Interviewer: The target is aldose 1-epimerase from Coriobacteriales, or possibly one domain of it: MSEIISISSDSLTASIDTMGAQLMSLRKGESEYLWQGDSNWWPRRAPILFPIVGVLKDGKAKSAEGTVSLSRHGLARLNQFEVVEKSNSSVTLQLKSTEETRKSYPYSFELRLIFSVANNTLTQTYEVTNPANVVLPFTLGAHPAFNIPVPGVESTSLDQYCLTFTRSWTSYGPSITDEGLCDYATPQRLIVNSDTLPLSWELIDREKTITLENVPDRRIVLTSNVTANSIESDTEDAITNDVYETHGIQMDFEGFDYLGIWSAAPGCPFVALEPWCGIADTIDTDGIFEHKPGIISLEPKQSITKTLSITVF

The starting design is a minibinder of 70 residues: KEKRFYIVQIVNYEGKDLLLAGRKEDGKWILYIYKIKKRKGRKLTLKYLEKKEAESSSKIALFDLMLKYQ

In silico complex, binder last:
Amino acid sequence: MSEIISISSDSLTASIDTMGAQLMSLRKGESEYLWQGDSNWWPRRAPILFPIVGVLKDGKAKSAEGTVSLSRHGLARLNQFEVVEKSNSSVTLQLKSTEETRKSYPYSFELRLIFSVANNTLTQTYEVTNPANVVLPFTLGAHPAFNIPVPGVESTSLDQYCLTFTRSWTSYGPSITDEGLCDYATPQRLIVNSDTLPLSWELIDREKTITLENVPDRRIVLTSNVTANSIESDTEDAITNDVYETHGIQMDFEGFDYLGIWSAAPGCPFVALEPWCGIADTIDTDGIFEHKPGIISLEPKQSITKTLSITVF
Amino acid sequence: KEKRFYIVQIVNYEGKDLLLAGRKEDGKWILYIYKIKKRKGRKLTLKYLEKKEAESSSKIALFDLMLKYQ
Repeated sequence: MSEIISISSDSLTASIDTMGAQLMSLRKGESEYLWQGDSNWWPRRAPILFPIVGVLKDGKAKSAEGTVSLSRHGLARLNQFEVVEKSNSSVTLQLKSTEETRKSYPYSFELRLIFSVANNTLTQTYEVTNPANVVLPFTLGAHPAFNIPVPGVESTSLDQYCLTFTRSWTSYGPSITDEGLCDYATPQRLIVNSDTLPLSWELIDREKTITLENVPDRRIVLTSNVTANSIESDTEDAITNDVYETHGIQMDFEGFDYLGIWSAAPGCPFVALEPWCGIADTIDTDGIFEHKPGIISLEPKQSITKTLSITVF
Repeated sequence: KEKRFYIVQIVNYEGKDLLLAGRKEDGKWILYIYKIKKRKGRKLTLKYLEKKEAESSSKIALFDLMLKYQ
């Protein structure tokens, strides 16, 4: 039942697995930007997170329509999507609720994932429709993991990379417990009046999952922070030293109030950059699903869309 | 003249091979644009064409400016 669907622009090719609507590959020419799932580190690549991001405390929560009982990241990544529309540059995948999904998440829903490519940009759109007469509570997110090193870059360690933001800011977000719960009593304060977050294996090992709230303009760029390019003169004819182009990944995620940053272990050859509309349960949650931070409450018969994009260079 | 260090991209723009070189100067990102005259391995011989200032002090503004040549 699983099928790999390819879509392309003149310069970018992406492939999507209909199982879980998972982006499986993002190539600019021969350059593979997406983590390829070596199970010695982590077998997934870019799972879709729906109807929860992260964990529920004790694996469950109460809700108006019944008990929600879901494993980490929810059910979408574990289900087969149907292809409902396809072109050379776009594909729409759909998952509808079933009697089986309602056993763990007692709501009717229609979830579409729309992937498209243009130039060097992949766009990933969620369309959630509430077909029922009750409010539909959910969160959603993306979990793309990007190769380290970024293709064409000689920097082989995460320690040689940084995230750049649109302006200087001071970040805020919860720390994460060993059980995967958000702990706001010990918040992360990793960026202080800066437009850059240097990455490192030490940072990843210490923080486990980094959660950044309200990233400026919901935009980030991942690049190596190491450069050796020098040019003799800036406004005259010149000869360079050996030139090494800057390569990287830009993400735009307007409408996603959280960014997760994660890798599987120190030395792991990827970093995941994860736009989320909600987060895992807090330590002190009251166990009510509709009260989860970042919950979206979709009115009966309404639809909502959320779009992120990944530009490679 | 002191050596200056740059963030670099190489593009083909309107049929011309260009080197785009960005550097932060006095809190501003400046994009220097060169025509590539000769390439020997990773060493390039360049003809200066023009420079432009990015719209903000963030490195992202430099990348936005570079993207206009993609």

Where does it sit?

Designer: Binder strands lie along the target's stretch from A228 to T246, held partly by backbone hydrogen bonds. A binder helix sets I60 and F63 against a patch that includes the target's V221, T223 and F313. Every residue I mention above position 70 belongs to the target. All structures and binding effects here are computed, not measured.

Interviewer: With K3M, does the binder become less sticky toward the target?

Designer: No, it is predicted to become stickier. K3, in the binder's first strand, only grazes the target's S230 and N241, whereas M3 makes a backbone hydrogen bond with I231. Binder K1 now pairs with S233 and E2 bonds to S230, while R4 loses its salt bridge to D234 and Y6 its bonds to N229. The strand seems to slide into a new alignment, which may matter more than the methionine side chain itself. K3M is carried forward.

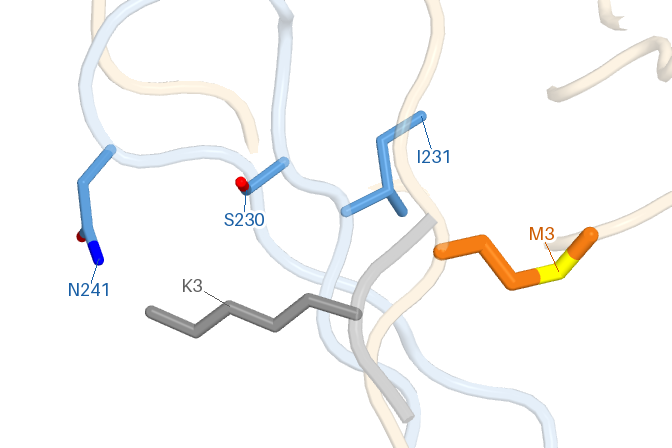
K3M near target S230, I231 and N241, with the old side chain gray, the new one orange and target residues blue. The close-ups each come from a single predicted structure, whose polar contacts are dashed; the text goes by what most predictions agree on, which may be fewer bonds.

Interviewer: Would you expect F5L to destabilise the complex?

Designer: Yes, the complex is likely destabilised. In the best design so far, F5 of the first strand rests on the target's I231 and bonds through its backbone to N229. Leucine keeps the strand pairing and still touches I231, but another hydrogen bond to N229 goes, as does binder Y6's contact with V226. The larger ring may seat this strand better.

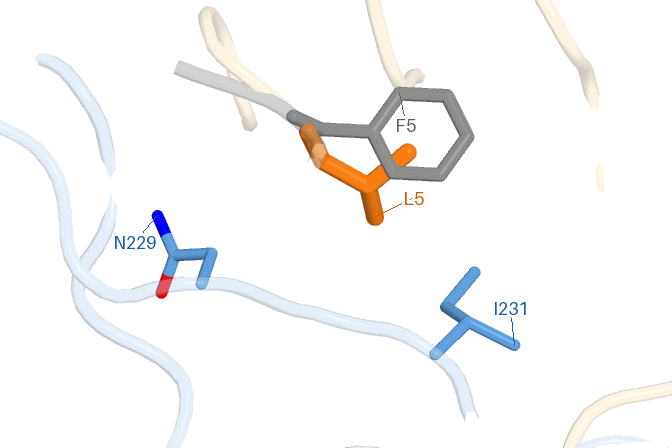
F5L beside target N229 and I231.

Interviewer: Tell me whether L46Q affects how the binder binds.

Designer: It seems to: predicted binding weakens. L46, in the fifth strand, lies against the target's I231 and A238 and pairs with the A238 backbone. Glutamine loses all of that and merely brushes E236. A polar amide probably suits this greasy spot poorly.

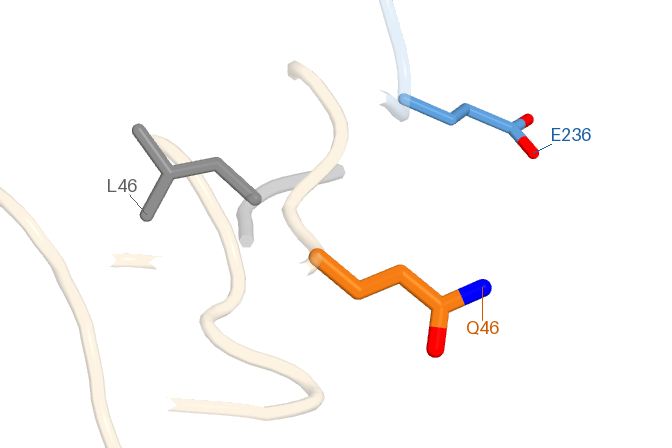
L46Q near target E236, with the old binder laid onto the new pose.

Interviewer: What does I7E do to binding?

Designer: Nothing notable; predicted binding holds steady. I7, in the second strand, leans on the target's T246, and glutamate hydrogen-bonds to it instead. Threonine offers both a methyl and a hydroxyl, so the exchange may be roughly even. Isoleucine stays.

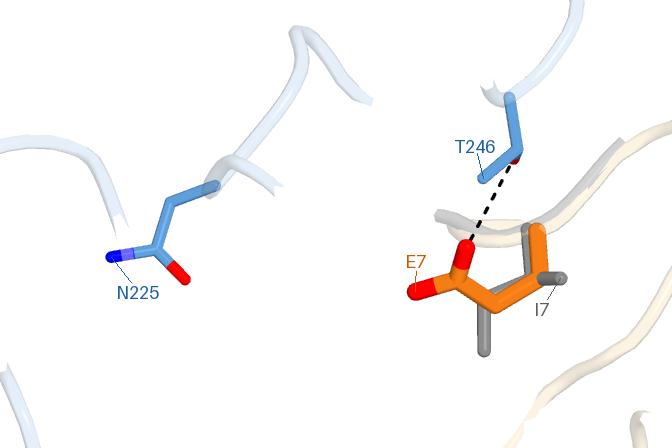
I7E with target N225 and T246.

Interviewer: Does I7L make the association less stable?

Designer: Yes, the modelled association becomes less stable. Leucine touches T246 just as isoleucine does, while binder F5 and Y6 lose some of their hold on the target. But similar losses accompany glutamate, so the contacts don't explain the difference.

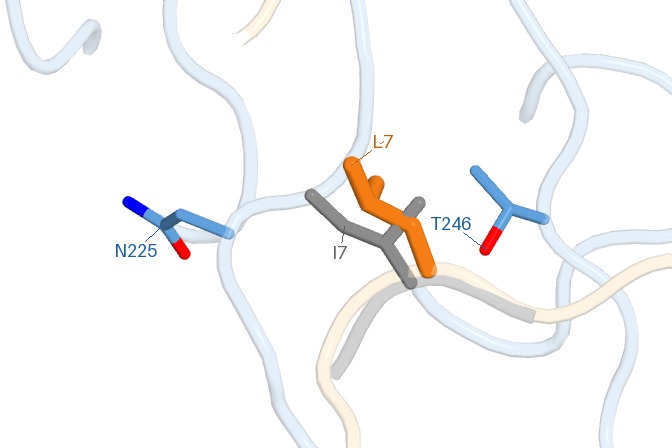
I7L with target N225 and T246.

Interviewer: Is the Y6M variant less sticky?

Designer: No, it is predicted to be equally sticky. Y6, in a binder loop, spreads across the target's V226, T227 and A228, while methionine reaches only T227. That broad aromatic contact appears dispensable, though with nothing gained, tyrosine remains.

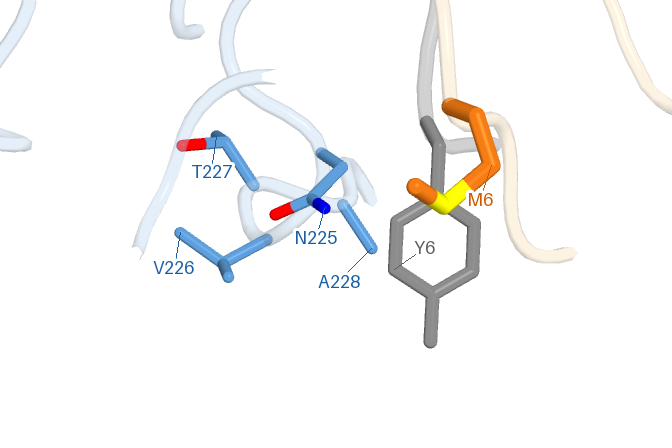
Y6M alongside target residues N225 through A228.

Interviewer: Would V8T destabilise the complex?

Designer: Yes, it likely would. V8, in the second strand, nestles against the target's N229 and makes backbone hydrogen bonds with T246. Threonine keeps these and adds bonds to N229 and the Y244 backbone, while binder F5 and Y6 lose contacts. Perhaps the new bonds don't repay the cost of stripping water from a hydroxyl.

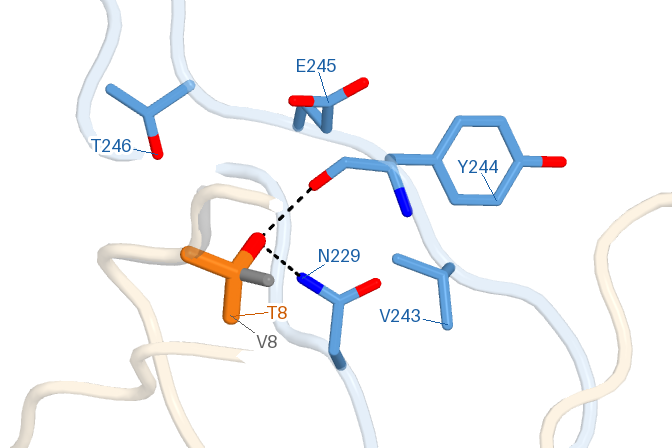
V8T with target N229 and V243 through T246.

Interviewer: Tell me whether R42N affects binding.

Designer: It doesn't appear to, going by the prediction. R42, in a binder loop, forms salt bridges with the target's E154 and D242 and hydrogen bonds with V243 and Y244. Asparagine gives these up and hardly reaches the target, although binder T45 picks up D237. The salt bridges may be worth little because water competes for the charges. Arginine stays.

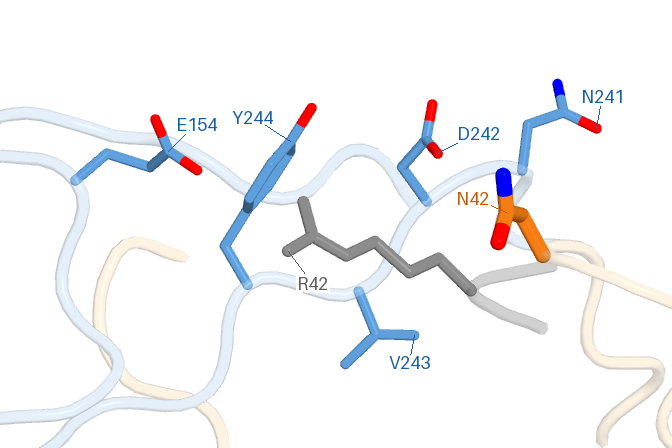
R42N near target E154 and N241 through Y244.

Interviewer: What does Q9M+T45F do to binding?

Designer: It is predicted to strengthen binding. Q9 in the second strand and T45 in the fifth both make only glancing contact. Afterwards M9 meets the target's F313 and F45 covers I239. Binder L67 also reaches F313, and Q70 bonds to N120. Both substitutions put nonpolar side chains on nonpolar surface, a plausible source of the gain, but I can't divide the credit. Both enter the best design so far.

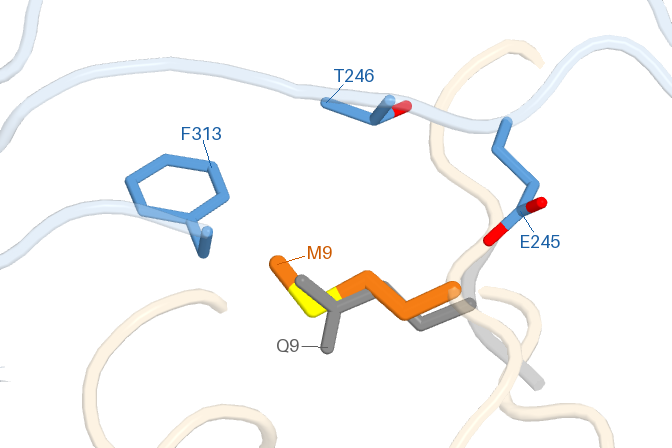
Q9M with target E245, T246 and F313.

Interviewer: Does E2K make the association less stable?

Designer: No, predicted stability is about the same. E2, in the first strand, hydrogen-bonds to the target's S230 but sits near the equally negative E232. Lysine touches both residues, removing the repulsion along with the hydrogen bond. Those effects may cancel, and E2 is kept.

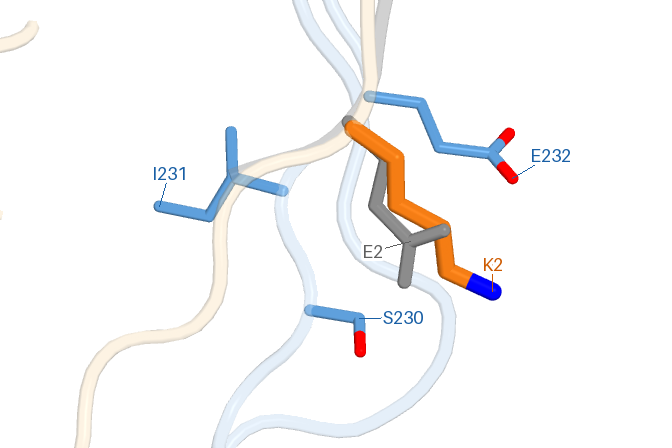
E2K beside target S230, I231 and E232.

Interviewer: With F5Y, does the binder become less sticky?

Designer: Yes, less sticky in the prediction. Tyrosine loses phenylalanine's backbone bonds to the target's N229 and its contact with I231, settling on A228 instead. The added hydroxyl may dislodge the ring. Together with F5L, this suggests the position is particular about both shape and polarity.

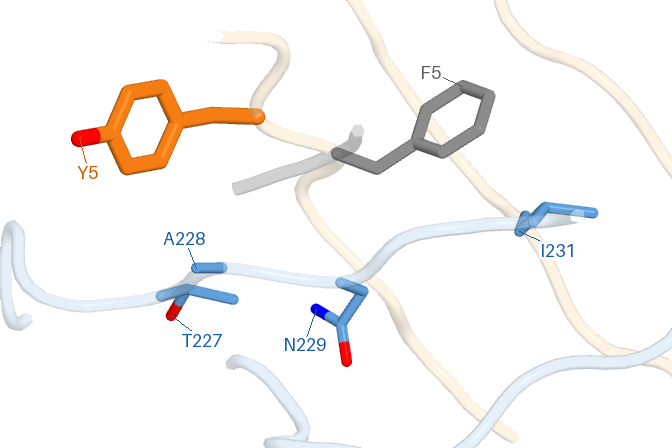
F5Y with target T227, A228, N229 and I231.

Interviewer: Would you expect M9L+R42K to destabilise the complex?

Designer: Yes, it is likely destabilised. L9 touches the target's T246 instead of F313, and binder L67 also leaves F313. K42 keeps the backbone bond with V243 but loses the salt bridges to E154 and D242. Since R42N sheds those bridges harmlessly, I suspect the loss at F313, though M9L isn't tested alone.

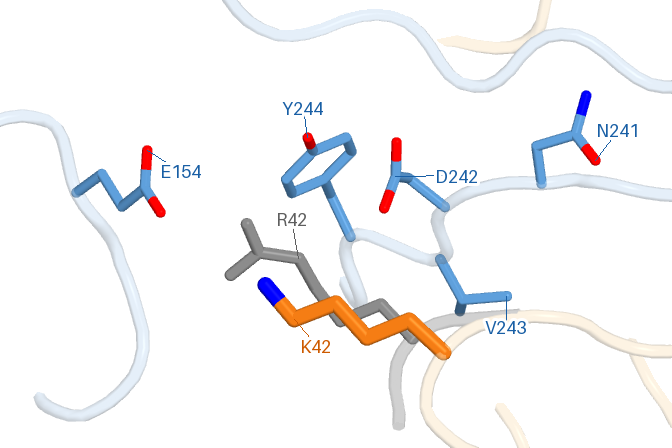
R42K near target E154 and N241 through Y244.

Interviewer: Tell me whether L44H affects binding.

Designer: In the model, it doesn't appear to. L44, in the fifth strand, pairs with the backbone of the target's T240 and rests on T240 and V243. Histidine does the same, and binder L19 gains contact with V243. The backbone bond may count for more than side-chain identity here. Leucine stays.

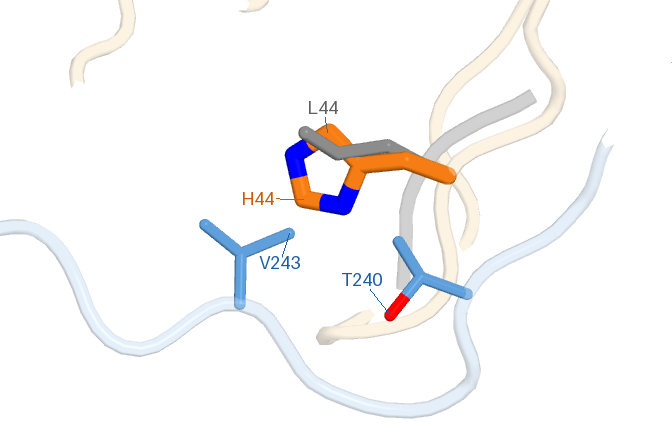
L44H with target T240 and V243.

Interviewer: What does E2Y+F63W do to binding?

Designer: It is predicted to weaken binding sharply. Y2 still touches the target's E232 but loses S230. On the helix, W63 keeps phenylalanine's contacts with V221, T223 and F313 and extends to T246, which binder I7 no longer touches. Tryptophan may crowd this patch. E2K loses the S230 hydrogen bond without harm, which points toward W63, but neither substitution is isolated.

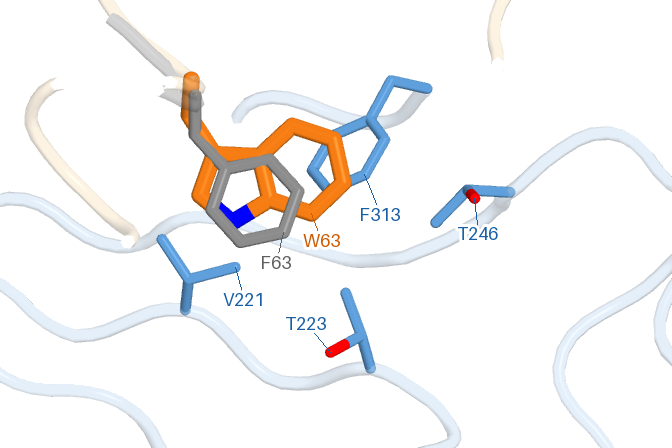
F63W among target V221, T223, T246 and F313.

Interviewer: Does F63I make the association less stable?

Designer: No, the modelled association becomes more stable. Isoleucine keeps only the contact with the target's F313, giving up V221 and T223, and binder K59 now hydrogen-bonds to T223. R42 loses its bridge to E154, and S58 a bond to T166. A smaller nonpolar side chain may let the helix settle more comfortably. F63I joins the best design so far.

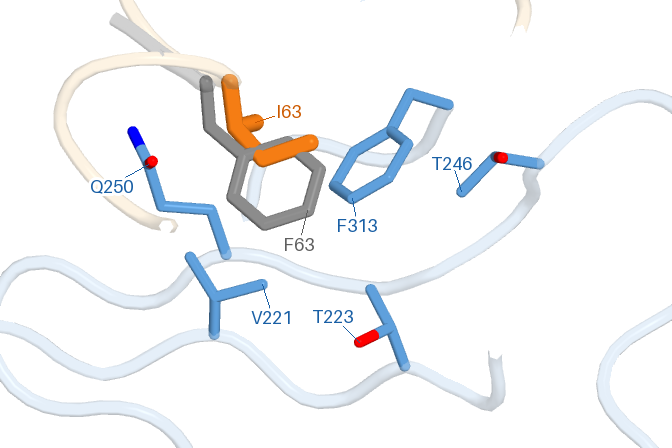
F63I among target V221, T223, T246, Q250 and F313.

Interviewer: Does I7V+K47P make the binder less sticky?

Designer: Yes, it is predicted to be far less sticky. V7 still touches the target's T246. In the fifth strand, K47's salt bridge with E236 gives way to simple contact from proline, and binder F5 loses a bond to N229. Proline lacks a backbone NH and tends to distort strands, so it is a natural suspect. Yet I7L shows that position 7 can be sensitive too, so either could contribute.

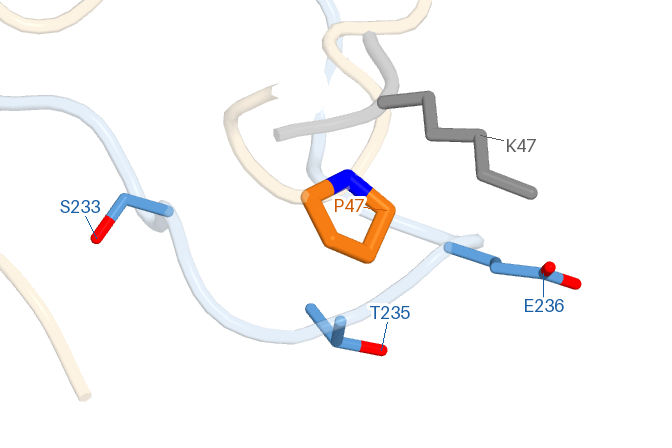
K47P near target S233, T235 and E236.

Interviewer: Which design comes out best overall?

Designer: The one carrying K3M+Q9M+T45F+F63I, predicted to bind far better than the start, with a confidently modelled interface: KEMRFYIVMIVNYEGKDLLLAGRKEDGKWILYIYKIKKRKGRKLFLKYLEKKEAESSSKIALIDLMLKYQ

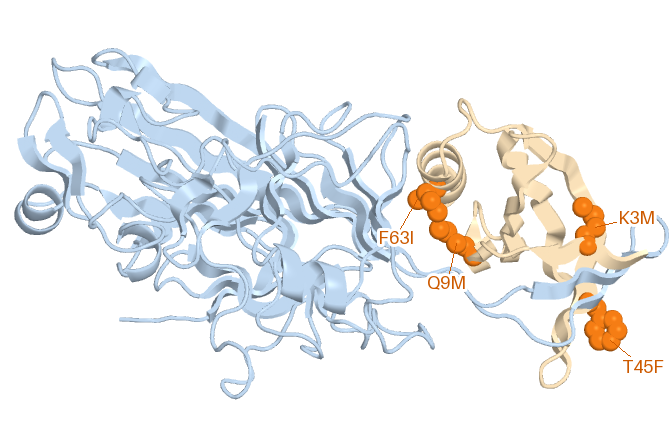
The whole final complex, with the target pale blue, the binder pale orange and side chains that differ from the start as orange spheres.

Interviewer: So what does this target want from a binder?

Designer: The predictions favor backbone pairing along its strands: binder K1, M3 and F5 with target S233, I231 and N229; V8 with T246; and L44, L46 and Y48 with T240, A238 and E236.

They also favor well-fitted nonpolar side chains. That means phenylalanine at 5 and leucine at 46 against the target's I231, valine at 8, and the combination of M9 on F313 with F45 on I239. On the helix, isoleucine is preferred to phenylalanine at 63. I60 and the salt bridge from D64 to target R219 persist, though neither is tested. Binder positions 2, 6, 42 and 44 each tolerate a quite different side chain.

The predictions argue against polar replacements at 8 and 46, leucine or tyrosine at 5, and leucine at 7. Tryptophan at 63 and proline at 47 also look risky, although each appears only alongside another substitution.